# Mutations in a nanobody against a DUF736 domain-containing protein

The nanobody covered a surface of strands and adjoining loops on its target, a DUF736 domain-containing protein from Maricaulaceae. All structures and outcomes described here were computed, and none came from an experiment.

Target sequence: MSKIGNLKPTGPGDFWSDLRGDIRTLSFKANIRIAAISDPSANPDAPTHRVYVRDAEGEMMELGGAWKRDINRGPNAGDQFLSVTLDDPSFPHPLNFAVFKDGDVASATWRRRQEQSA

Starting binder sequence: EVQLQESGGGLVQAGGSLRLSCAASGSPISDYHMGWYRQAPGKQREVVAVILPAGSTRYVDSVKGRFTISRDNAKNTVYLQMNSLKPEDTAVYYCNVIDLITNAVEEWGKGTLVTVSS

Folding the sequences together gives this model.
């Protein structure tokens, strides 16, 4: 409902450059990596990050994208978050969630969303 | 589902201090983004402070350096320590679970009145 996972920054770069951790829903549990695209498009419809999930053989496979967005109001105005979408032929629907910075860690918060990147 | 009850309001002289409490039941508050709102007479409710699951905090500019949000997970309680109080801080204070993107609130407490006299 509120939180489905925890992520930490890894490697060089800023907080948003490479995030790794675990997510869990009722039917899906995975190690994920969210990695910034080195030269992202200026188009707001294009993802800013690629999202990888560990497969059954232990390899990371690309399963989605993320979009770095701004928070526009309230005490968190000016902060950023990632809007994340994962999809796979085995999913009945895409998995959508948001990733928020929380000090030195990040939290994944689930929300239902049908939209693709605009 | 979280049930919330605010307490600790009262009358205090300008420059004084007051500590508000928000007791929660039903779910662990450490799994949520928790916030304090206030509503002054004739004004809309505003978020004044937020605490995230890993403990990072955010404040509106008008209370920075004077107010401190904290929590005690063992008591399932969120606090707002209010120091250097001003007449402008007079309001009914509410605690809530918050959506950081929309500032939406899942459930309101009853609120607790804080009156700061000059």
């Amino acid at each position: 409902m509120s939180k489905i996972g925890n992520l930490k920054p890894t490697g060089p770069g800023d907080f948003w450059s490479d995030l790794r951790g675990d997510i869990r829903t009722l039917s899906f549990k995975a190690n994920i990596r969210i990695a910034a695209i080195s030269d992202p498009s200026a188009n707001p419809d294009a993802p800013t990050h690629r999202v990888y999930v560990r497969d059954a053989e232990g390899e990371m496979m690309e399963l989605g994208g993320a979009w770095k967005r701004d928070i526009n109001r309230g005490p968190n105005a000016g902060d950023q978050f990632l809007s994340v979408t994962l999809d796979d032929p085995s999913f009945p629907h895409p998995l959508n969630f948001a990733v928020f910075k929380d000090g030195d860690v990040a939290s994944a918060t689930w929300r239902r969303r049908q939209e693709q990147s605009a | 589902e979280v049930q919330l009850q605010e307490s600790g309001g009262g009358l205090v002289q300008a420059g004084g201090s007051l500590r508000l409490s928000c007791a929660a039941s039903g779910s662990p508050i450490s799994d949520y983004h928790m916030g304090w709102y206030r509503q002054a007479p004739g004004k809309q409710r505003e978020v004044v402070a937020v605490i995230l699951p890993a403990g990072s905090t955010r404040y509106v500019d008008s209370v920075k350096g004077r107010f401190t949000i904290s929590r005690d997970n063992a008591k399932n309680t969120v606090y707002l320590q209010m120091n250097s109080l001003k007449p402008e801080d007079t309001a009914v204070y509410y605690c809530n679970v918050i959506d950081l993107i929309t500032n939406a609130v899942e459930e309101w407490g009853k609120g607790t009145l804080v009156t700061v006299s000059s």

Target F81 and F100 formed an aromatic patch met by binder H33, L100 and I101. The target loop from R73 to N76 faced binder V47, V50, R58, V60 and N103, while target D102 lay against binder L52, A54 and S56. Each mutant was made from the best binder so far, the running best, and compared with it.

## L100W

L100W was predicted to weaken binding and was not kept. This CDR3 leucine had rested on target F100. The mutant could not be placed reliably, so its contacts were unknown, but tryptophan may have been too bulky for the space.

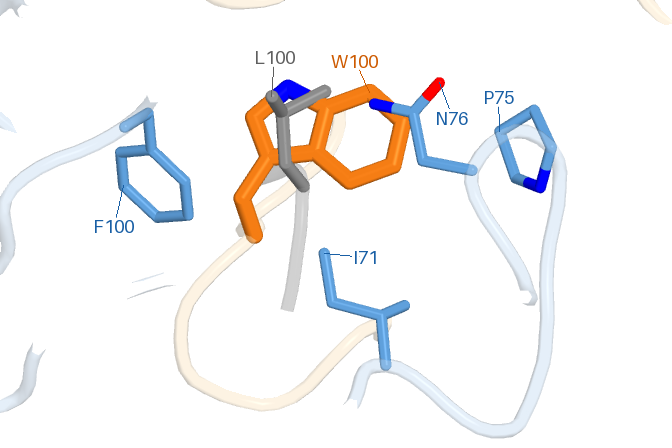
L100W near target P75, N76 and F100, with the old side chain gray, the new one orange and target residues blue. Here and below, any dashes link polar atoms that lie close in one sampled model; the text follows the consensus of the predictions, so the two can differ.

## D31G and A54V

The pair D31G and A54V was inferior by the score and was dropped. Binder D31 in CDR1 had only grazed target S2 and K3, whereas A54 in CDR2 had hydrogen-bonded through its backbone to target D102. With no dependable model, added flexibility from glycine could not be distinguished from crowding by valine.

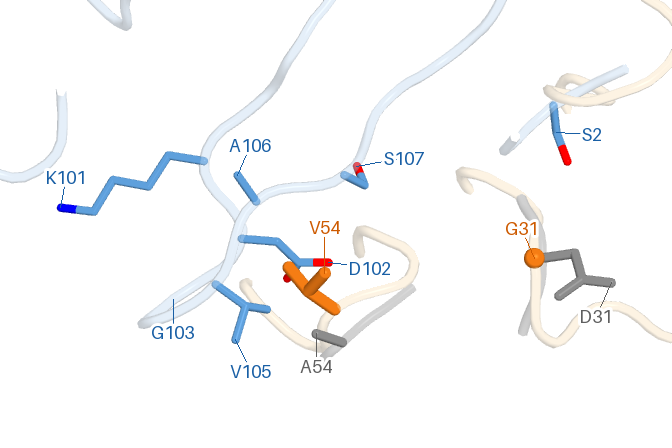
D31G and A54V overlaid on the earlier pose, with target S2, D102 and G103.

## R58H

With R58H, predicted binding was stronger, and this mutant became the running best. The CDR2 arginine had lain against target P75 and N76 and formed a salt bridge with target D79. Histidine kept the packing, lost the salt bridge and hydrogen-bonded to N76. A compact polar ring may have suited this loop better than a long, flexible cation.

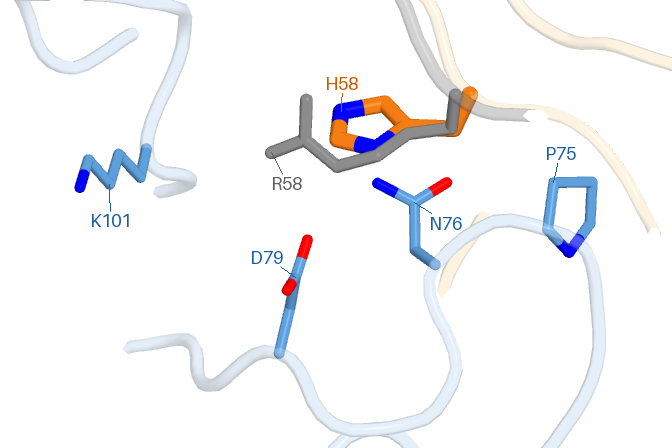
R58H beside target P75, N76 and D79.

## L52G and N103V

Together, L52G and N103V were predicted to improve binding, and both were carried forward. Glycine gave up most of the leucine's contact with target D102, while valine in CDR3 lay against target R73 as asparagine had. Elsewhere, binder D31 gained packing against target K3 and binder H58 a hydrogen bond to target D79, although binder H33 lost contact with target T109. The interface appeared to have resettled, and neither mutation could be credited alone.

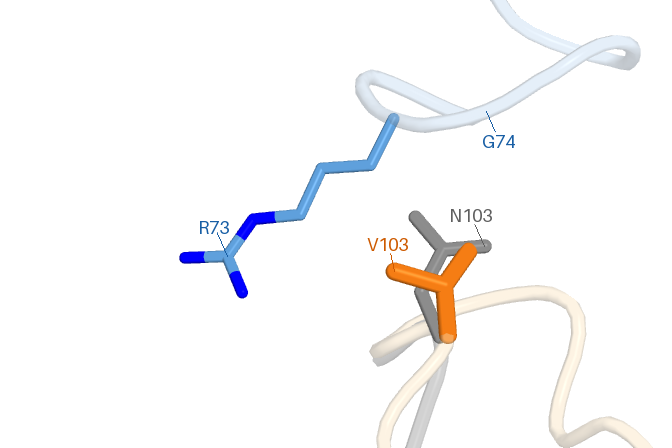
N103V beside target R73 and G74.

## L100N and I101S

Combining L100N with I101S was predicted to impair binding severely, and the pair was discarded. Binder L100 had contacted target N76 and F100, and binder I101 had contacted target F81, F100 and R111. No reliable complex emerged; the small polar replacements probably stripped hydrophobic cover from the aromatic patch.

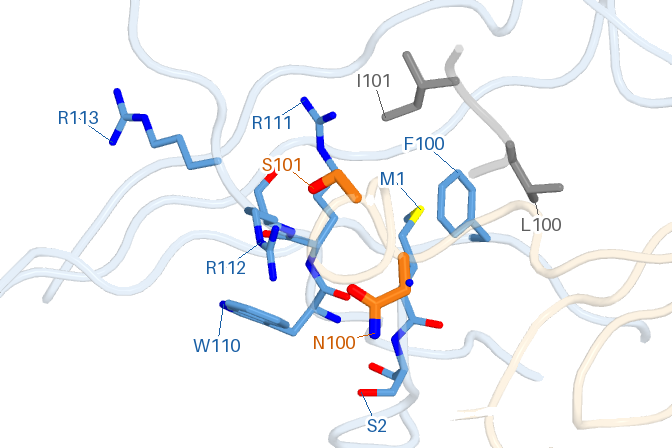
L100N and I101S overlaid on the earlier pose, with target M1, F100 and R111.

## Y59F and D99I

The mutant carrying Y59F and D99I was far inferior by the score and was set aside. Binder Y59 had only brushed target P75, but D99 in CDR3 had touched target M1 and formed a salt bridge with target R111. The new arrangement was uncertain, though isoleucine could not have supplied that charge pairing.

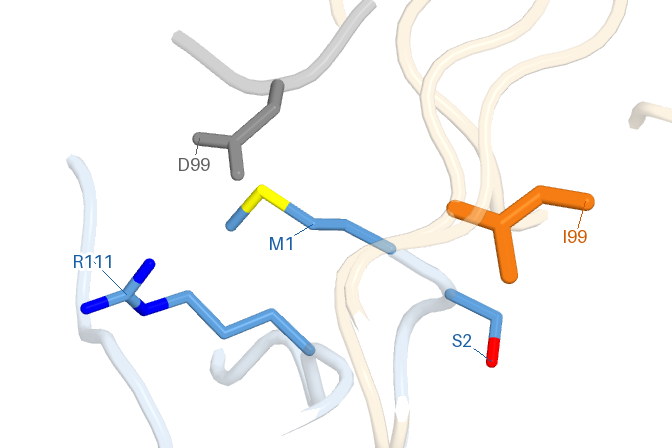
D99I overlaid on the earlier pose, with target M1, S2 and R111.

## D31T and L100K

Predicted binding was much weaker with D31T and L100K, so neither was kept. Binder D31 had met target K3 through packing and a hydrogen bond between backbones, which threonine could in principle retain. Lysine would have brought a charge toward target F100, a plausible penalty, but the mutant had no trustworthy placement to confirm it.

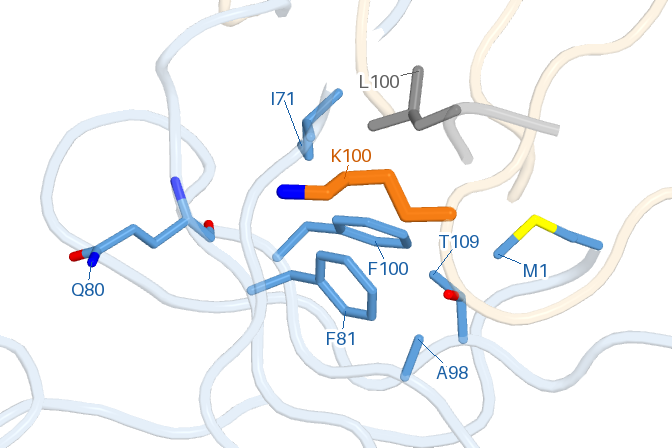
L100K overlaid on the earlier pose, with target F81, A98 and F100.

## G55R and L100F

G55R with L100F was predicted to weaken binding greatly, leaving the running best unchanged. Binder G55 had made marginal contact with target D102, and the new contacts could not be assigned. Arginine may have strained the CDR2 turn, or a rigid ring may have fitted against target F100 less well than leucine.

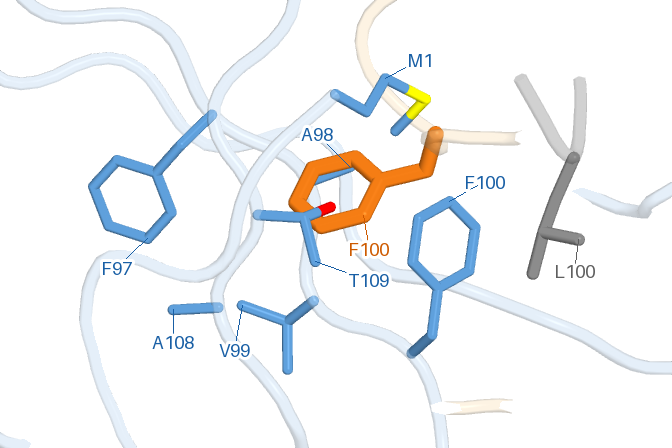
L100F overlaid on the earlier pose, with target A98, F100 and T109.

## A54T

On its own, A54T was far inferior by the score and was not adopted. The alanine had sat against target D102 and hydrogen-bonded to it through the backbone. The mutant yielded no convincing complex. In this version of the binder, the loop may have been unable to accommodate a branched side chain.

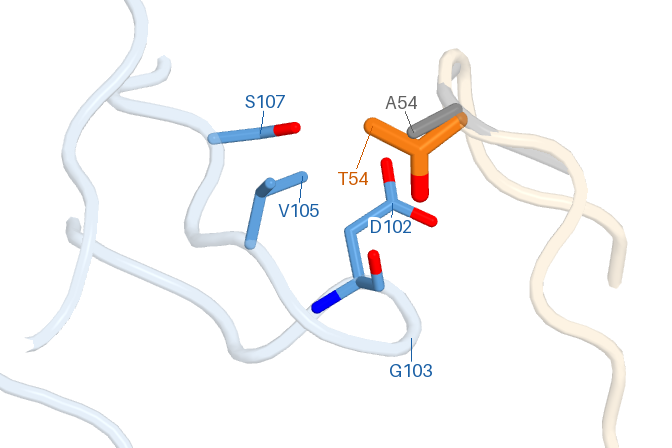
A54T overlaid on the earlier pose, with target D102, G103 and V105.

## A54N

A54N made predicted binding much weaker, and alanine stayed. Asparagine could in principle have donated a hydrogen bond to target D102, but no well-defined binding mode was found. Its extra bulk may have disturbed the close backbone approach in this background.

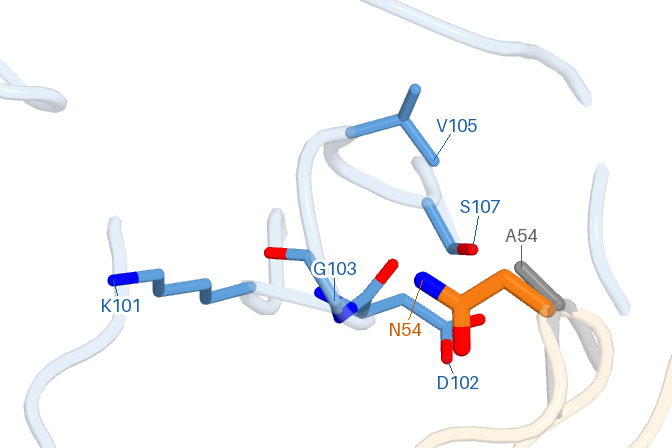
A54N overlaid on the earlier pose, with target K101, D102 and G103.

## Y59F

Y59F alone left predicted binding essentially unchanged and was not carried forward. Both rings merely skimmed target P75, so the hydroxyl appeared dispensable. This pointed to D99I as the likely cause of the loss when the two mutations were paired.

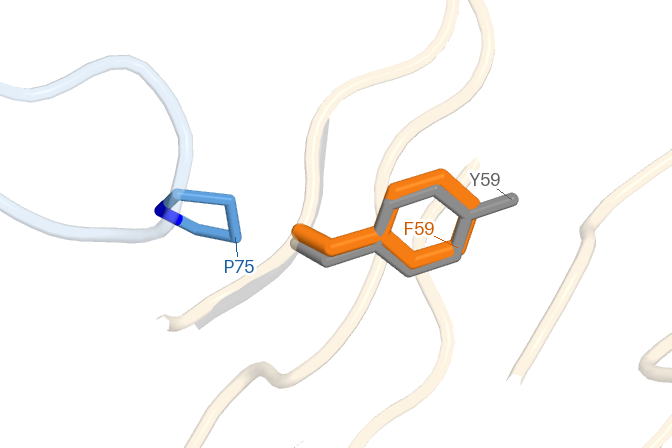
Y59F beside target P75.

## D31L and G52Q

D31L and G52Q were together predicted to impair binding sharply and were dropped. Binder D31 had lain against target K3, and binder G52 had scarcely reached target D102. Leucine removed an acid near a lysine, and glutamine restored bulk near D102. Either might have mattered, but the mutant's position was too uncertain to tell.

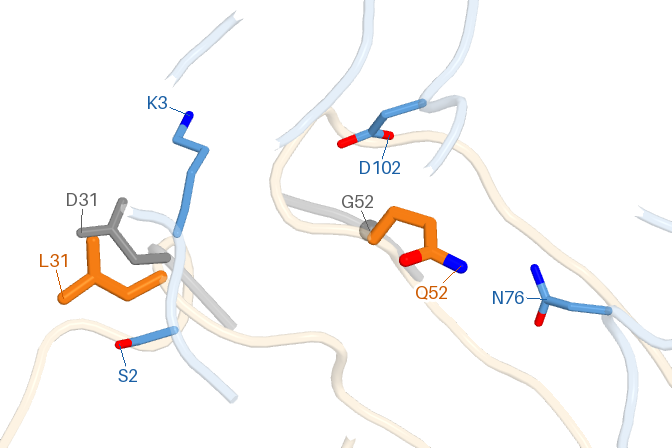
D31L and G52Q overlaid on the earlier pose, with target K3, N76 and D102.

## T102W

By the score, T102W was far inferior, and threonine was retained. This CDR3 residue had made only glancing contact with target R73, and the mutant could not be positioned with confidence. The contacts did not explain so large a loss.

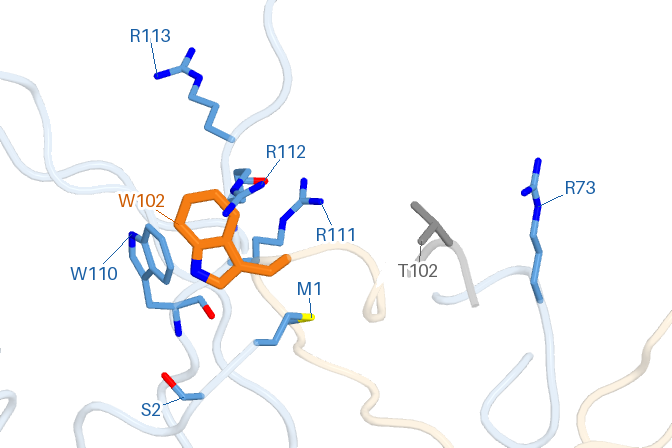
T102W overlaid on the earlier pose, with target M1, R73 and R111.

## L100P

L100P was predicted to weaken binding drastically and was discarded. The leucine had lain against target N76 and F100, and no credible arrangement was obtained for proline. Its shorter reach and constrained backbone may have cost that packing and distorted CDR3.

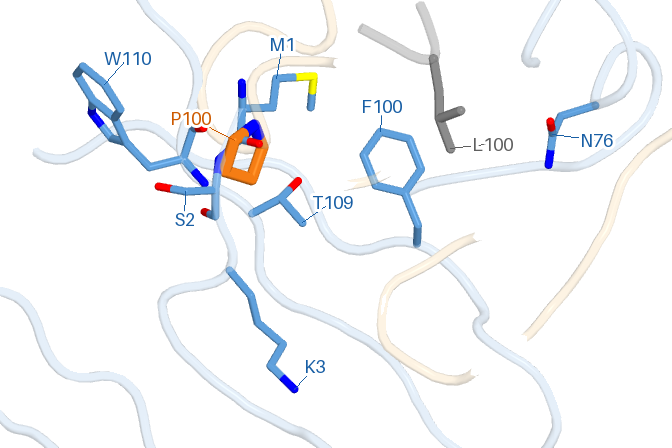
L100P overlaid on the earlier pose, with target N76, F100 and T109.

## A54R and H58S

With A54R and H58S, predicted binding was far weaker, and the running best stood. Binder H58 had rested on target P75 and N76 and hydrogen-bonded to target N76 and D79. Serine was probably too short to do the same, and arginine may have crowded target D102 despite its complementary charge. Neither idea could be checked without a reliable model.

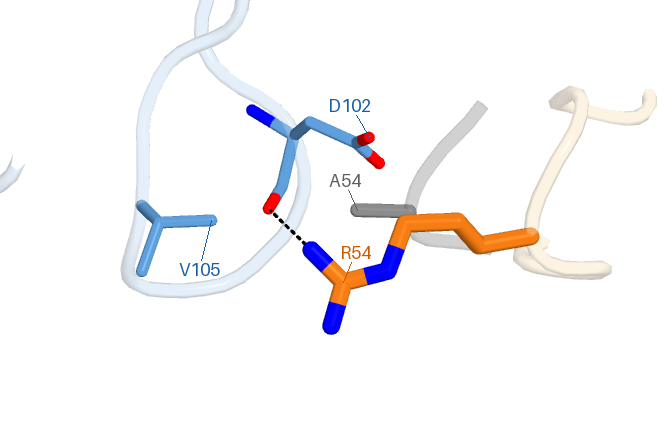
A54R with target D102 and V105.

## H33F

H33F was predicted to strengthen binding and gave a new running best. The CDR1 histidine had contacted target F100. Phenylalanine kept that contact and also reached target D102, S107 and T109, suggesting that a larger, nonpolar ring covered this strand surface more fully.

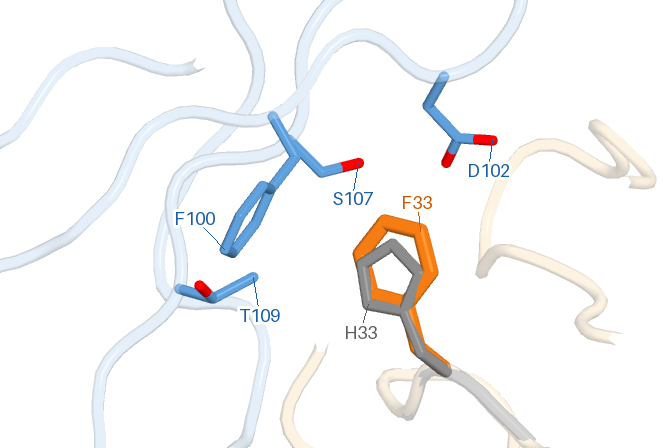
H33F among target F100, D102, S107 and T109.

## Y32F and A54T

The combination of Y32F and A54T was superior by the score, and both were kept. Binder Y32 had lain against target M1 and S2, whereas phenylalanine only grazed M1. Binder T54 preserved alanine's packing and backbone hydrogen bond and added hydrogen bonds to the backbone and side chain of target D102. Binder P53 traded contact with target K3 for D102, and binder F33 lost target S107 and T109.

A54T had fared very poorly alone, so its effect apparently depended on context. H33F, Y32F or both may have let CDR2 settle where the threonine hydroxyl could be used.

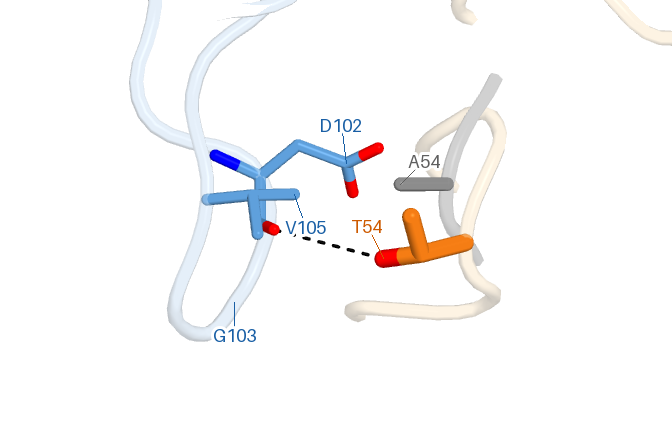
A54T beside target D102, G103 and V105.

## P53D and I101V

P53D with I101V was predicted to impair binding greatly and was not kept. Binder P53 had touched target D102, and binder I101 had covered target F81 and F100. The new contacts were unresolved. Aspartate may have repelled D102 or loosened the loop, and valine may have fallen short of the aromatic patch.

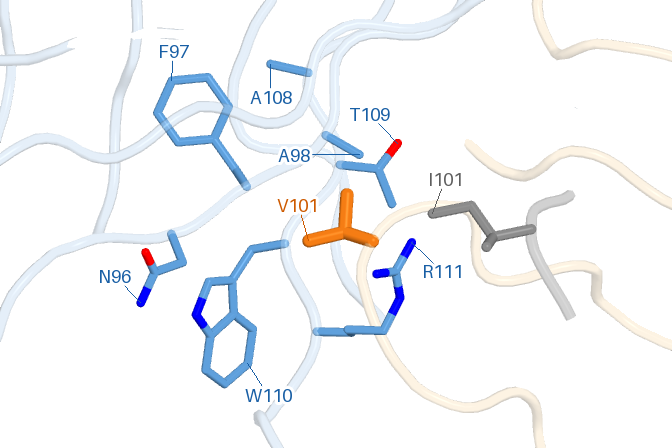
I101V overlaid on the earlier pose, with target A98, T109 and R111.

## The final design

The overall best design carried Y32F, H33F, L52G, A54T, R58H and N103V. It was far superior to the starting binder by the score, and its interface was predicted with confidence.

Final binder sequence: EVQLQESGGGLVQAGGSLRLSCAASGSPISDFFMGWYRQAPGKQREVVAVIGPTGSTHYVDSVKGRFTISRDNAKNTVYLQMNSLKPEDTAVYYCNVIDLITVAVEEWGKGTLVTVSS

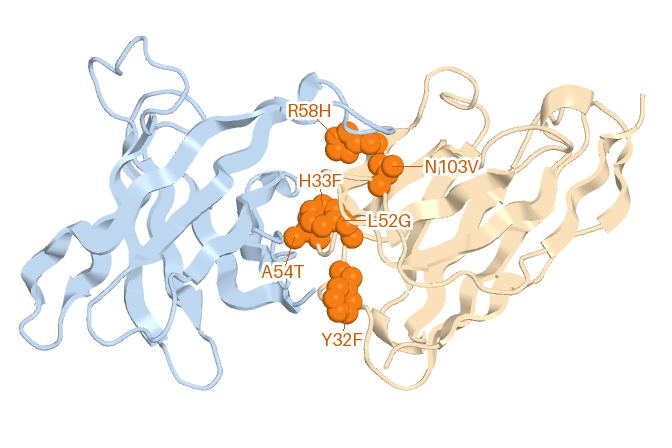
The final complex, with the target pale blue, the binder pale orange and side chains that differ from the start as orange spheres.

## What the predictions favored

Over target F81 and F100, the predictions favored hydrophobic binder residues: phenylalanine at 33, leucine at 100 and isoleucine at 101. Near target P75, N76 and D79, they favored a hydrogen-bonding histidine at binder position 58, with the valines at 47, 50 and 60 resting on P75. Target D102 was held by binder P53, T54 and S56, whose small side chains supplied packing and hydroxyl groups, although threonine was favored only alongside binder F32 and F33. An acid at binder position 99, paired with target R111, also appeared important.

The predictions argued against replacing binder L100, since every mutant that did so fared worse, whether the replacement was aromatic, polar, charged or proline. They also disfavored losing the charge at binder position 99, placing tryptophan at 102, and enlarging position 54 without accompanying changes in CDR1 at 32 and 33, a setting in which only threonine was tried.